# A helical minibinder against the ribonuclease P protein

The starting design is a 93-residue minibinder that rests two helices on its target, the protein component of ribonuclease P from Pseudomonadota.

Target sequence: MNGVPDTQPRSRFPRHKRLLTASDYQRVFQQPQKSGGRALTVLARPSGWELARLGLAIPRKQIRRAVERNRVKRLIRESFRRHQDLLRGLDVVVIGRSELAKKNTQGVFECLENHWRRVSDRCRGRGTC

Starting design: HQEEEEEEEELEIYLEIIAAVMLDQLREYAGEEERLRMVEEGIRMFREMAANYSRRGLRIARRFLRRFVREVGDLLDRRVFREFIEIIREIMQ

The predicted pose of the binder on its target:
């Protein structure tokens, strides 16, 4: 009953760090650098912007329970926040698969770090594309 | 066969994501003209994405278009909806 909101806005996921429009997502989907495994796929493309931006896609067909979808979304945002320098200048989409919900927190973070590095390396080598 | 099925699943996922984002934007709309423009843009996105895949990609895109049209139909008047159908026919040729 005590709905006192928002006294500690620490690691928020603000709008300027998100992909917001269908066009934002389509641009990444056209010719992305990809890194995927059994749990998730990371797509990335240089955007021309200074900041890294993230789009999340956790299909209900893959992870049916909302609690599990919200958990994995929170973990992905946390990892994205921790890797801003690595991902600088990229538009990134993370697509979750069913095995993602089965991983513990450490497993999710390790998986994402590997994928962040791989797509960043590929985009950096082709940064003028 | 297996490679083709994976490509079709990938396209379905991308189209589903695009449709969800567009439907979110449409729910916040106030103007009919802007709604029509967004719908027209979405149809073009569906076709362009399908063209990068197998020839069956247009079949998949058409299925998502029909679902998208149904959900948007409640947000558009009938006159705008008829223009929407004409645009679909031109784009999906």
């Amino acid at each position: 009953m005590n709905g006192v909101p928002d006294t500690q806005p620490r690691s928020r996921f603000p709008r300027h760090k998100r992909l917001l429009t269908a066009s934002d997502y389509q641009r990444v989907f056209q010719q992305p650098q990809k890194s995927g495994g059994r749990a998730l796929t990371v797509l990335a493309r240089p955007s021309g912007w200074e900041l890294a931006r993230l789009g999340l896609a956790i299909p209900r067909k893959q992870i049916r329970r909302a609690v599990e979808r919200n958990r994995v979304k929170r973990l992905i945002r946390e990892s994205f926040r921790r890797h801003q320098d690595l991902l600088r200048g990229l538009d990134v989409v993370v697509i979750g698969r069913s095995e993602l919900a089965k991983k513990n927190t450490q497993g999710v973070f390790e998986c994402l770090e590997n994928h962040w590095r791989r797509v960043s390396d590929r985009c950096r080598g082709r940064g003028t594309c | 066969h297996q490679e083709e099925e994976e490509e079709e699943e990938e396209l379905e996922i991308y189209l589903e994501i695009i449709a969800a984002v567009m439907l979110d934007q449409l729910r916040e709309y106030a103007g009919e003209e802007e709604r029509l423009r967004m719908v027209e843009e979405g149809i073009r996105m569906f076709r362009e994405m399908a063209a990068n895949y197998s020839r069956r990609g247009l079949r998949i895109a058409r299925r998502f278009l029909r679902r998208f049209v149904r959900e948007v139909g409640d947000l558009l008047d009938r006159r705008v909806f008829r223009e929407f159908i004409e645009i679909i026919r031109e784009i999906m040729q």

All structures and outcomes here are predictions from a model, and none has been checked in the lab.

Binder helix 1 supplies most of the interface. Its I13, Y14, I17 and I18 cover a largely hydrophobic surface that includes target Y25, F29, L43, A57 and I95, while binder E10 forms a salt bridge with target K34. From helix 2, M45, E48 and M49 meet the target helix carrying A22, S23, Q26 and F29. Each step mutates the best design so far, the incumbent, and is judged against it.

## Contacts with the target's sheet and helix

Step 1 is I13E+M45A. Binder I13, on helix 1, lies against target I95 in a strand, and M45, on helix 2, covers target A22, S23 and Q26. The modelled interface improves greatly, and this double mutant becomes the incumbent.

E13 forms a salt bridge with target R97, while A45 still touches target A22 and Q26. Elsewhere, binder E41 gains hydrogen bonds to target T21 and S23, and binder E28 pairs with target R15. Binder I18 loses contact with target Y25, and binder E48 its hydrogen bond to target Q26. Alanine may let helix 2 settle closer as glutamate adds charge complementarity, but their contributions cannot be separated.

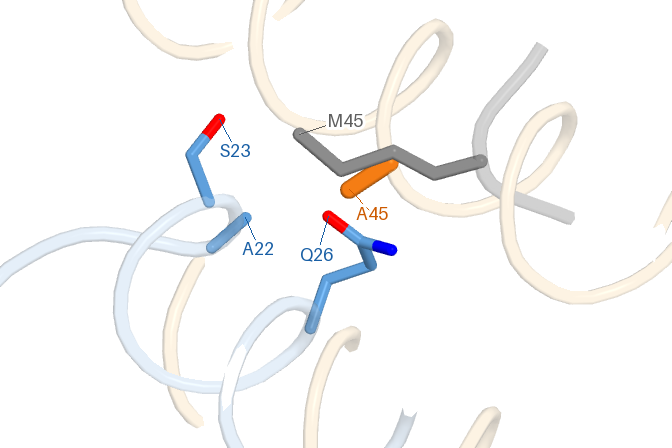
M45A beside target A22, S23 and Q26, with the old side chain gray, the new one orange and target residues blue. The close-ups each come from a single predicted structure, whose polar contacts are dashed; a bond that most other predictions lack is treated as absent in the text.

Step 2 tries I17E on helix 1, where the isoleucine sits among target Y25, F29, A57 and I95. The modelled interface deteriorates sharply. No reliable binding arrangement emerges, probably because a carboxylate would have to shed water in a hydrophobic site that offers little in return.

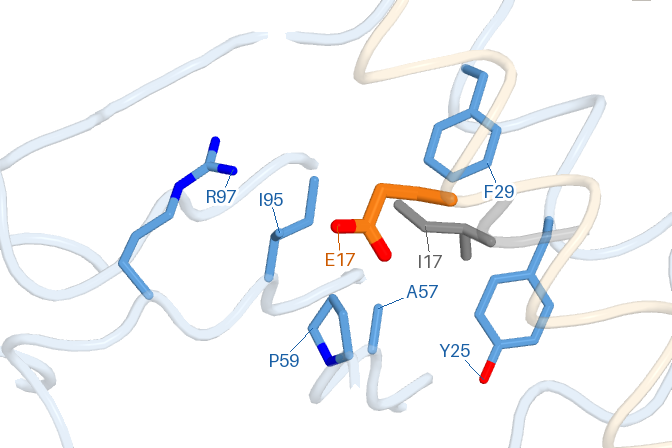
I17E laid onto the earlier design's pose, near target Y25, F29, A57 and I95.

In step 3, I17L replaces the same isoleucine between the target's aromatic rings and sheet. Again there is a large deterioration in the modelled interface, and the binder's placement becomes uncertain. Leucine matches isoleucine in size and is similarly hydrophobic, so the site appears to select for shape, perhaps for branching close to the backbone.

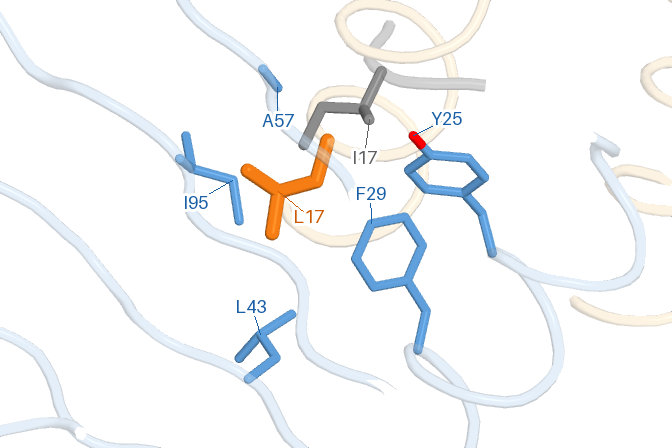
I17L among target Y25, F29, L43, A57 and I95.

Step 4 makes M49L on helix 2, where the methionine touches target Q26 and F29. The modelled interface improves, and M49L joins I13E+M45A in the incumbent. Leucine keeps the contact with target F29 and trades target Q26 for Q30. With fewer rotatable bonds than methionine, it may cover this patch at a lower entropic cost.

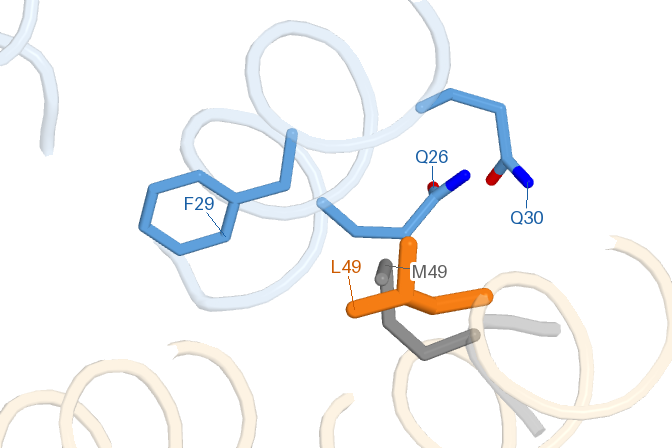
M49L next to target Q26, F29 and Q30.

## Around the rim

Step 5 combines E13Y+V21K on helix 1. In the incumbent, E13 touches target I95 and pairs with target R97, while V21 rests against target T21 and Y25. The modelled interface deteriorates, so neither mutation is kept.

Y13 contacts target P59 and I95 but cannot make the salt bridge. K21 retains target Y25 and hydrogen bonds to the backbone of target L56. The lost charge pair, or a lysine brought close to a basic target, could outweigh these new contacts.

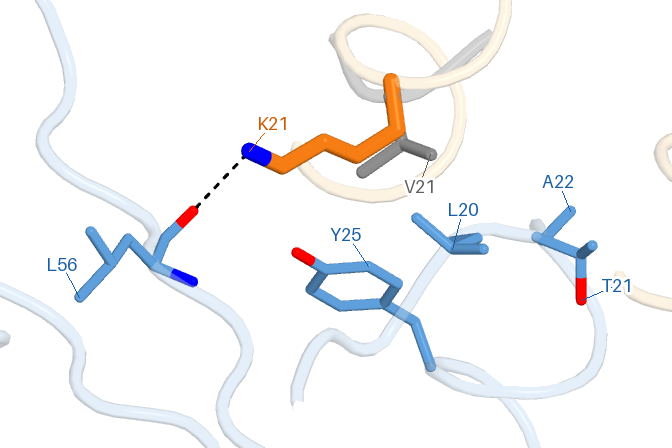
V21K with target T21, Y25 and L56.

Step 6 moves to helix 2 with E41L+N52Y. Binder E41 hydrogen bonds to target T21 and S23, whereas N52 only grazes target Q30. The result is a steep deterioration of the modelled interface.

L41 finds no lasting partner. Y52 lies against target Q30 and Q31, hydrogen bonding to Q31 and to the backbone of Q30. Losing the glutamate's bonds at the start of the target helix is a plausible cause, although the tyrosine could also contribute.

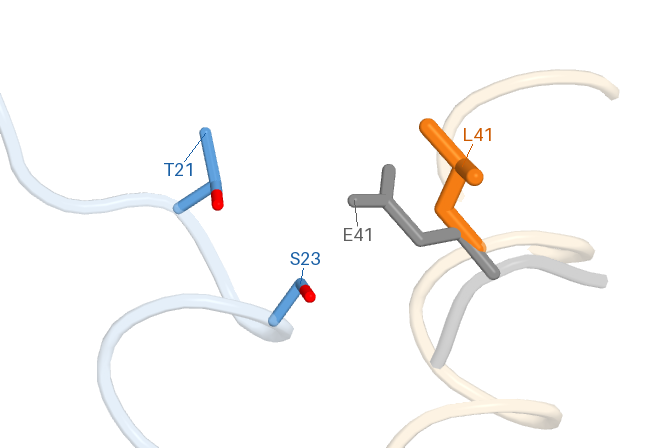
E41L opposite target T21 and S23.

Q25E+Y29A is step 7. Binder Q25, on helix 1, brushes target L20, T21 and A22, and binder Y29, in a loop, has no persistent target contact. The modelled interface is essentially unchanged, and the incumbent stays.

E25 touches target T21, while A29 remains uninvolved. Binder E48 and N52 gain hydrogen bonds to target Q30 as binder L49 loses contact with it. The two mutated positions seem peripheral enough to tolerate these changes.

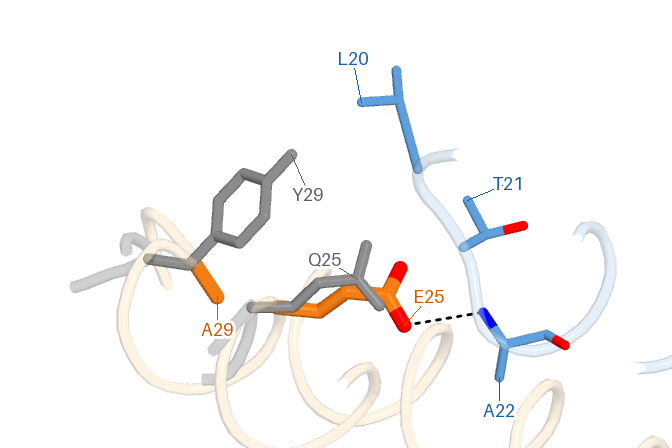
Q25E+Y29A shown with target L20, T21 and A22.

Step 8 reverses a charge on helix 2 with E48R, at a glutamate that leans on target Q26. The modelled interface holds about level, and the mutation is not carried forward.

R48 hydrogen bonds to target S23 and Q26 and, through its backbone, to target Q30, which binder N52 also engages. Such bonds may bring little net gain because they replace bonds to water and restrain a flexible side chain.

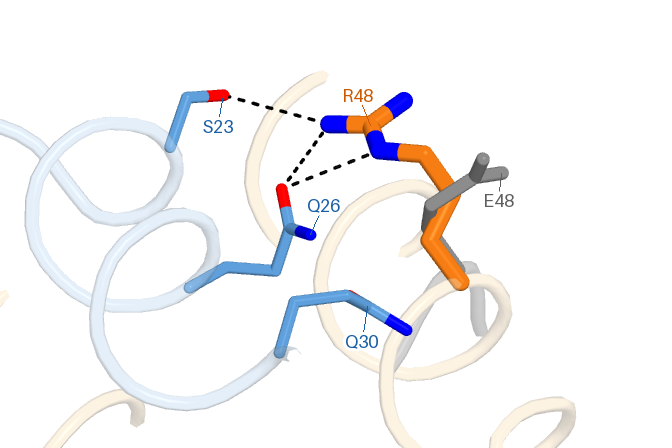
E48R alongside target S23, Q26 and Q30.

## The surface around target F29

Step 9 pairs I18F+N52L. On helix 1, I18 fits against target A22, Q26 and F29; on helix 2, N52 makes only glancing contact with target Q30. The modelled interface deteriorates severely, leaving no dependable pose to inspect. Crowding by the phenyl ring is one possible reason, but this step alone cannot distinguish it from an effect of N52L.

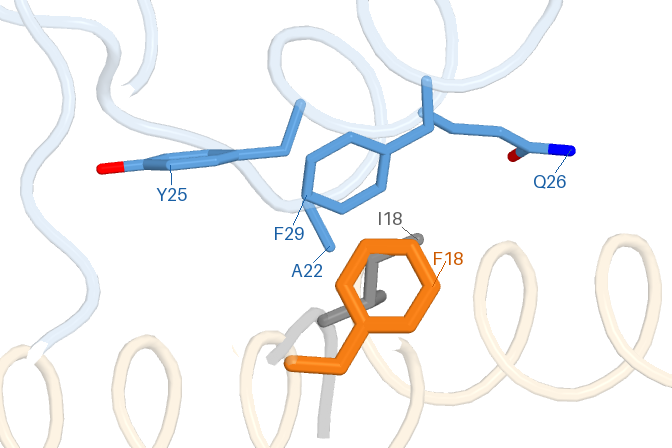
I18F, from the double mutant, with target A22, Y25, Q26 and F29.

In step 10, Y14T replaces the helix 1 tyrosine that lies against target F29 and L43. A large deterioration of the modelled interface follows, and the binder cannot be placed with confidence. Threonine is probably too short to span the target's helix and sheet as the aromatic ring does.

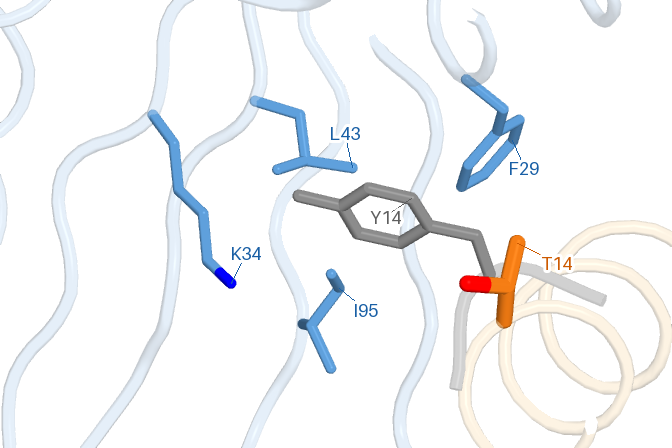
Y14T near target F29, K34, L43 and I95.

Step 11 makes I18F by itself, changing the residue that meets target A22, Q26 and F29. Here too the modelled interface deteriorates greatly, with no well-defined complex. I18F is therefore enough to do the damage without N52L. The likely explanation is that the space against the target helix accommodates isoleucine but not a larger, rigid ring.

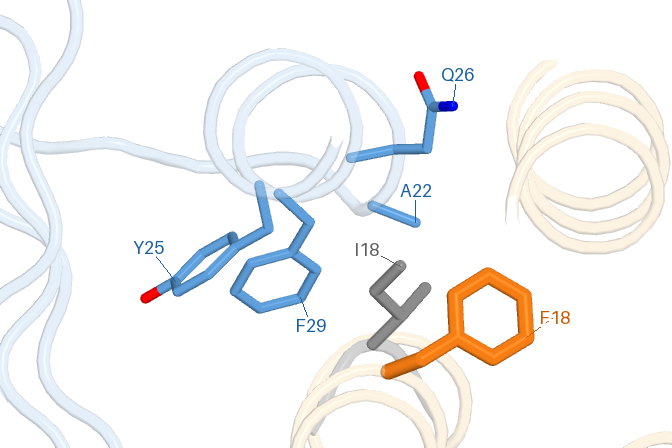
I18F alone, beside target A22, Y25, Q26 and F29.

## The hydrophobic patch and its polar neighbours

Step 12 is E16G+A45E. Binder E16, on helix 1, forms a salt bridge with K61 in a target loop, and A45, on helix 2, sits against target A22 and Q26. Together the mutations make the modelled interface deteriorate sharply.

Glycine gives up the salt bridge and may also destabilize its helix. E45 touches target S23 and Q26 and hydrogen bonds to S23, while binder E41 loses its hold on target T21 and S23. The longer side chain may displace E41, though either mutation could account for the outcome.

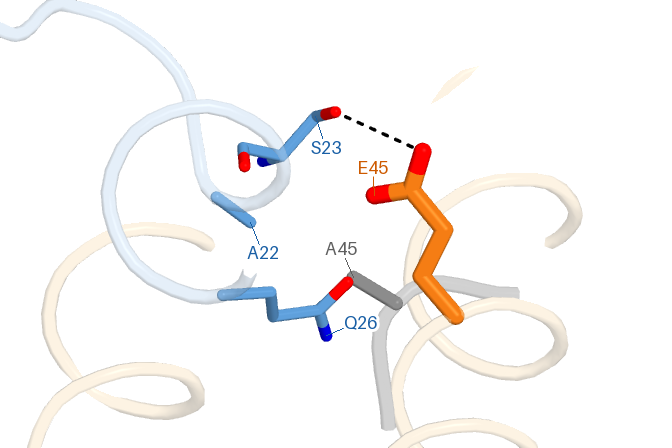
A45E facing target A22, S23 and Q26.

Step 13 alters both helices through Y14V+E41N. The tyrosine contacts target F29 and L43, and the glutamate bonds to target T21 and S23. The modelled interface deteriorates heavily, and no trustworthy arrangement remains. Valine resembles threonine in shape, so removing the ring may suffice, as in step 10. Asparagine's shorter reach and lack of charge could add to the loss.

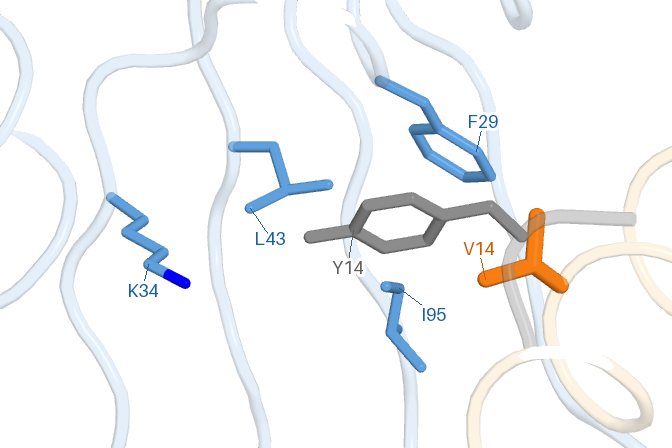
Y14V with target F29, K34, L43 and I95.

With I17F, step 14 returns to the isoleucine that touches target Y25, F29, A57 and I95. The deterioration in the modelled interface is large. F17 still meets target F29 and A57 but loses target Y25 and I95. Taken with the glutamate and leucine results, this suggests that the site needs both hydrophobicity and a particular shape, which a flat ring does not supply.

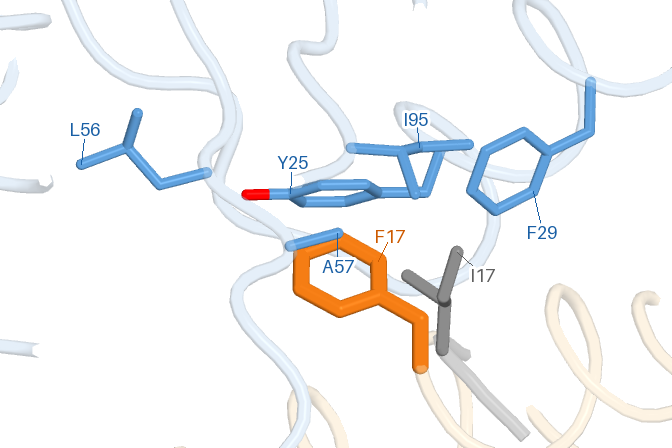
I17F amid target Y25, F29, A57 and I95.

## Along binder helix 2

Step 15 changes adjacent residues with E41H+G42Y. Binder E41 bonds to target T21 and S23, and G42 just reaches target A22. The modelled interface deteriorates by a wide margin.

H41 merely skims target A22, without the glutamate's hydrogen bonds, and Y42 rests on that same alanine. Binder I17 also loses target Y25, and binder I18 loses target A22 and Q26. The tyrosine may wedge the proteins apart, but its effect is entangled with the loss of E41.

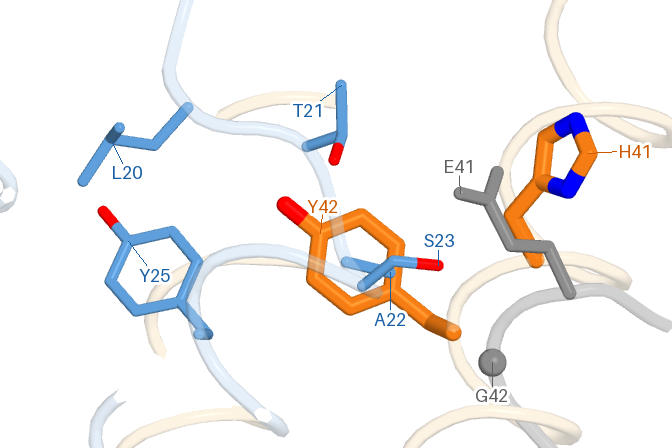
E41H+G42Y near target T21, A22, S23 and Y25.

Step 16 introduces L49E, where the leucine contacts target F29 and Q30. The modelled interface deteriorates drastically, and the binding pose is no longer well defined. Methionine and leucine both fit here, so the problem is probably a charge placed against the nonpolar ring of target F29.

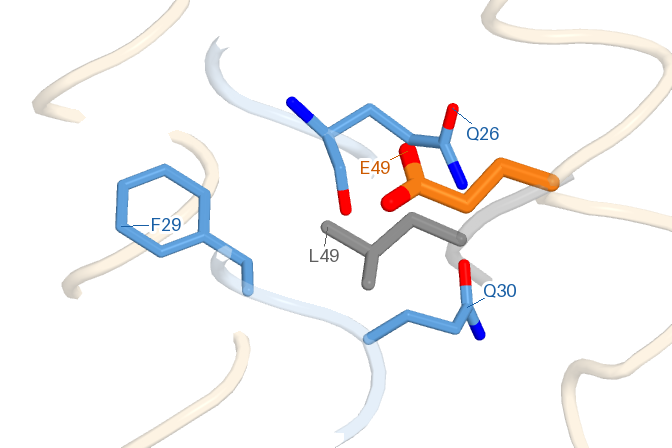
L49E laid onto the earlier design's pose, beside target Q26, F29 and Q30.

## The whole interface

The best design overall is the incumbent from step 4, I13E+M45A+M49L, whose modelled interface is greatly improved over the start and is predicted with confidence.

Final design: HQEEEEEEEELEEYLEIIAAVMLDQLREYAGEEERLRMVEEGIRAFRELAANYSRRGLRIARRFLRRFVREVGDLLDRRVFREFIEIIREIMQ

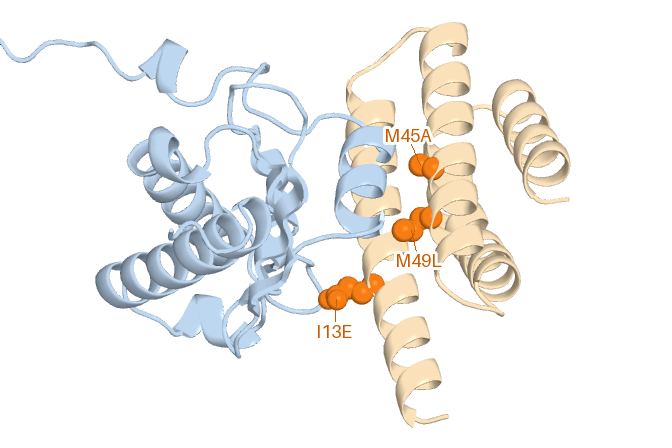
The final complex, with the target pale blue, the binder pale orange and the side chains changed by I13E+M45A+M49L as orange spheres.

The predictions favor a closely fitted hydrophobic centre around target F29. On the binder, that means a ring like Y14 reaching target L43, isoleucine at both 17 and 18, and leucine at 49. Position 17 is particularly selective, accepting neither leucine nor phenylalanine.

Around that centre, the favored design places binder E10, E13 and E16 opposite target K34, R97 and K61. It also keeps a small residue at binder position 45, with E41 hydrogen bonded to target T21 and S23. Support for these choices is less direct, since E10 is never mutated and the others change only in double mutants. Binder positions 25, 29 and 48 appear more tolerant.

The predictions argue against putting an acid at binder position 17 or 49, shortening Y14, or enlarging I17 or I18, and more tentatively against bulk at 42 or 45. Extra hydrogen bonds at the rim bring no clear predicted gain by themselves, so preserving the fit of the centre comes first.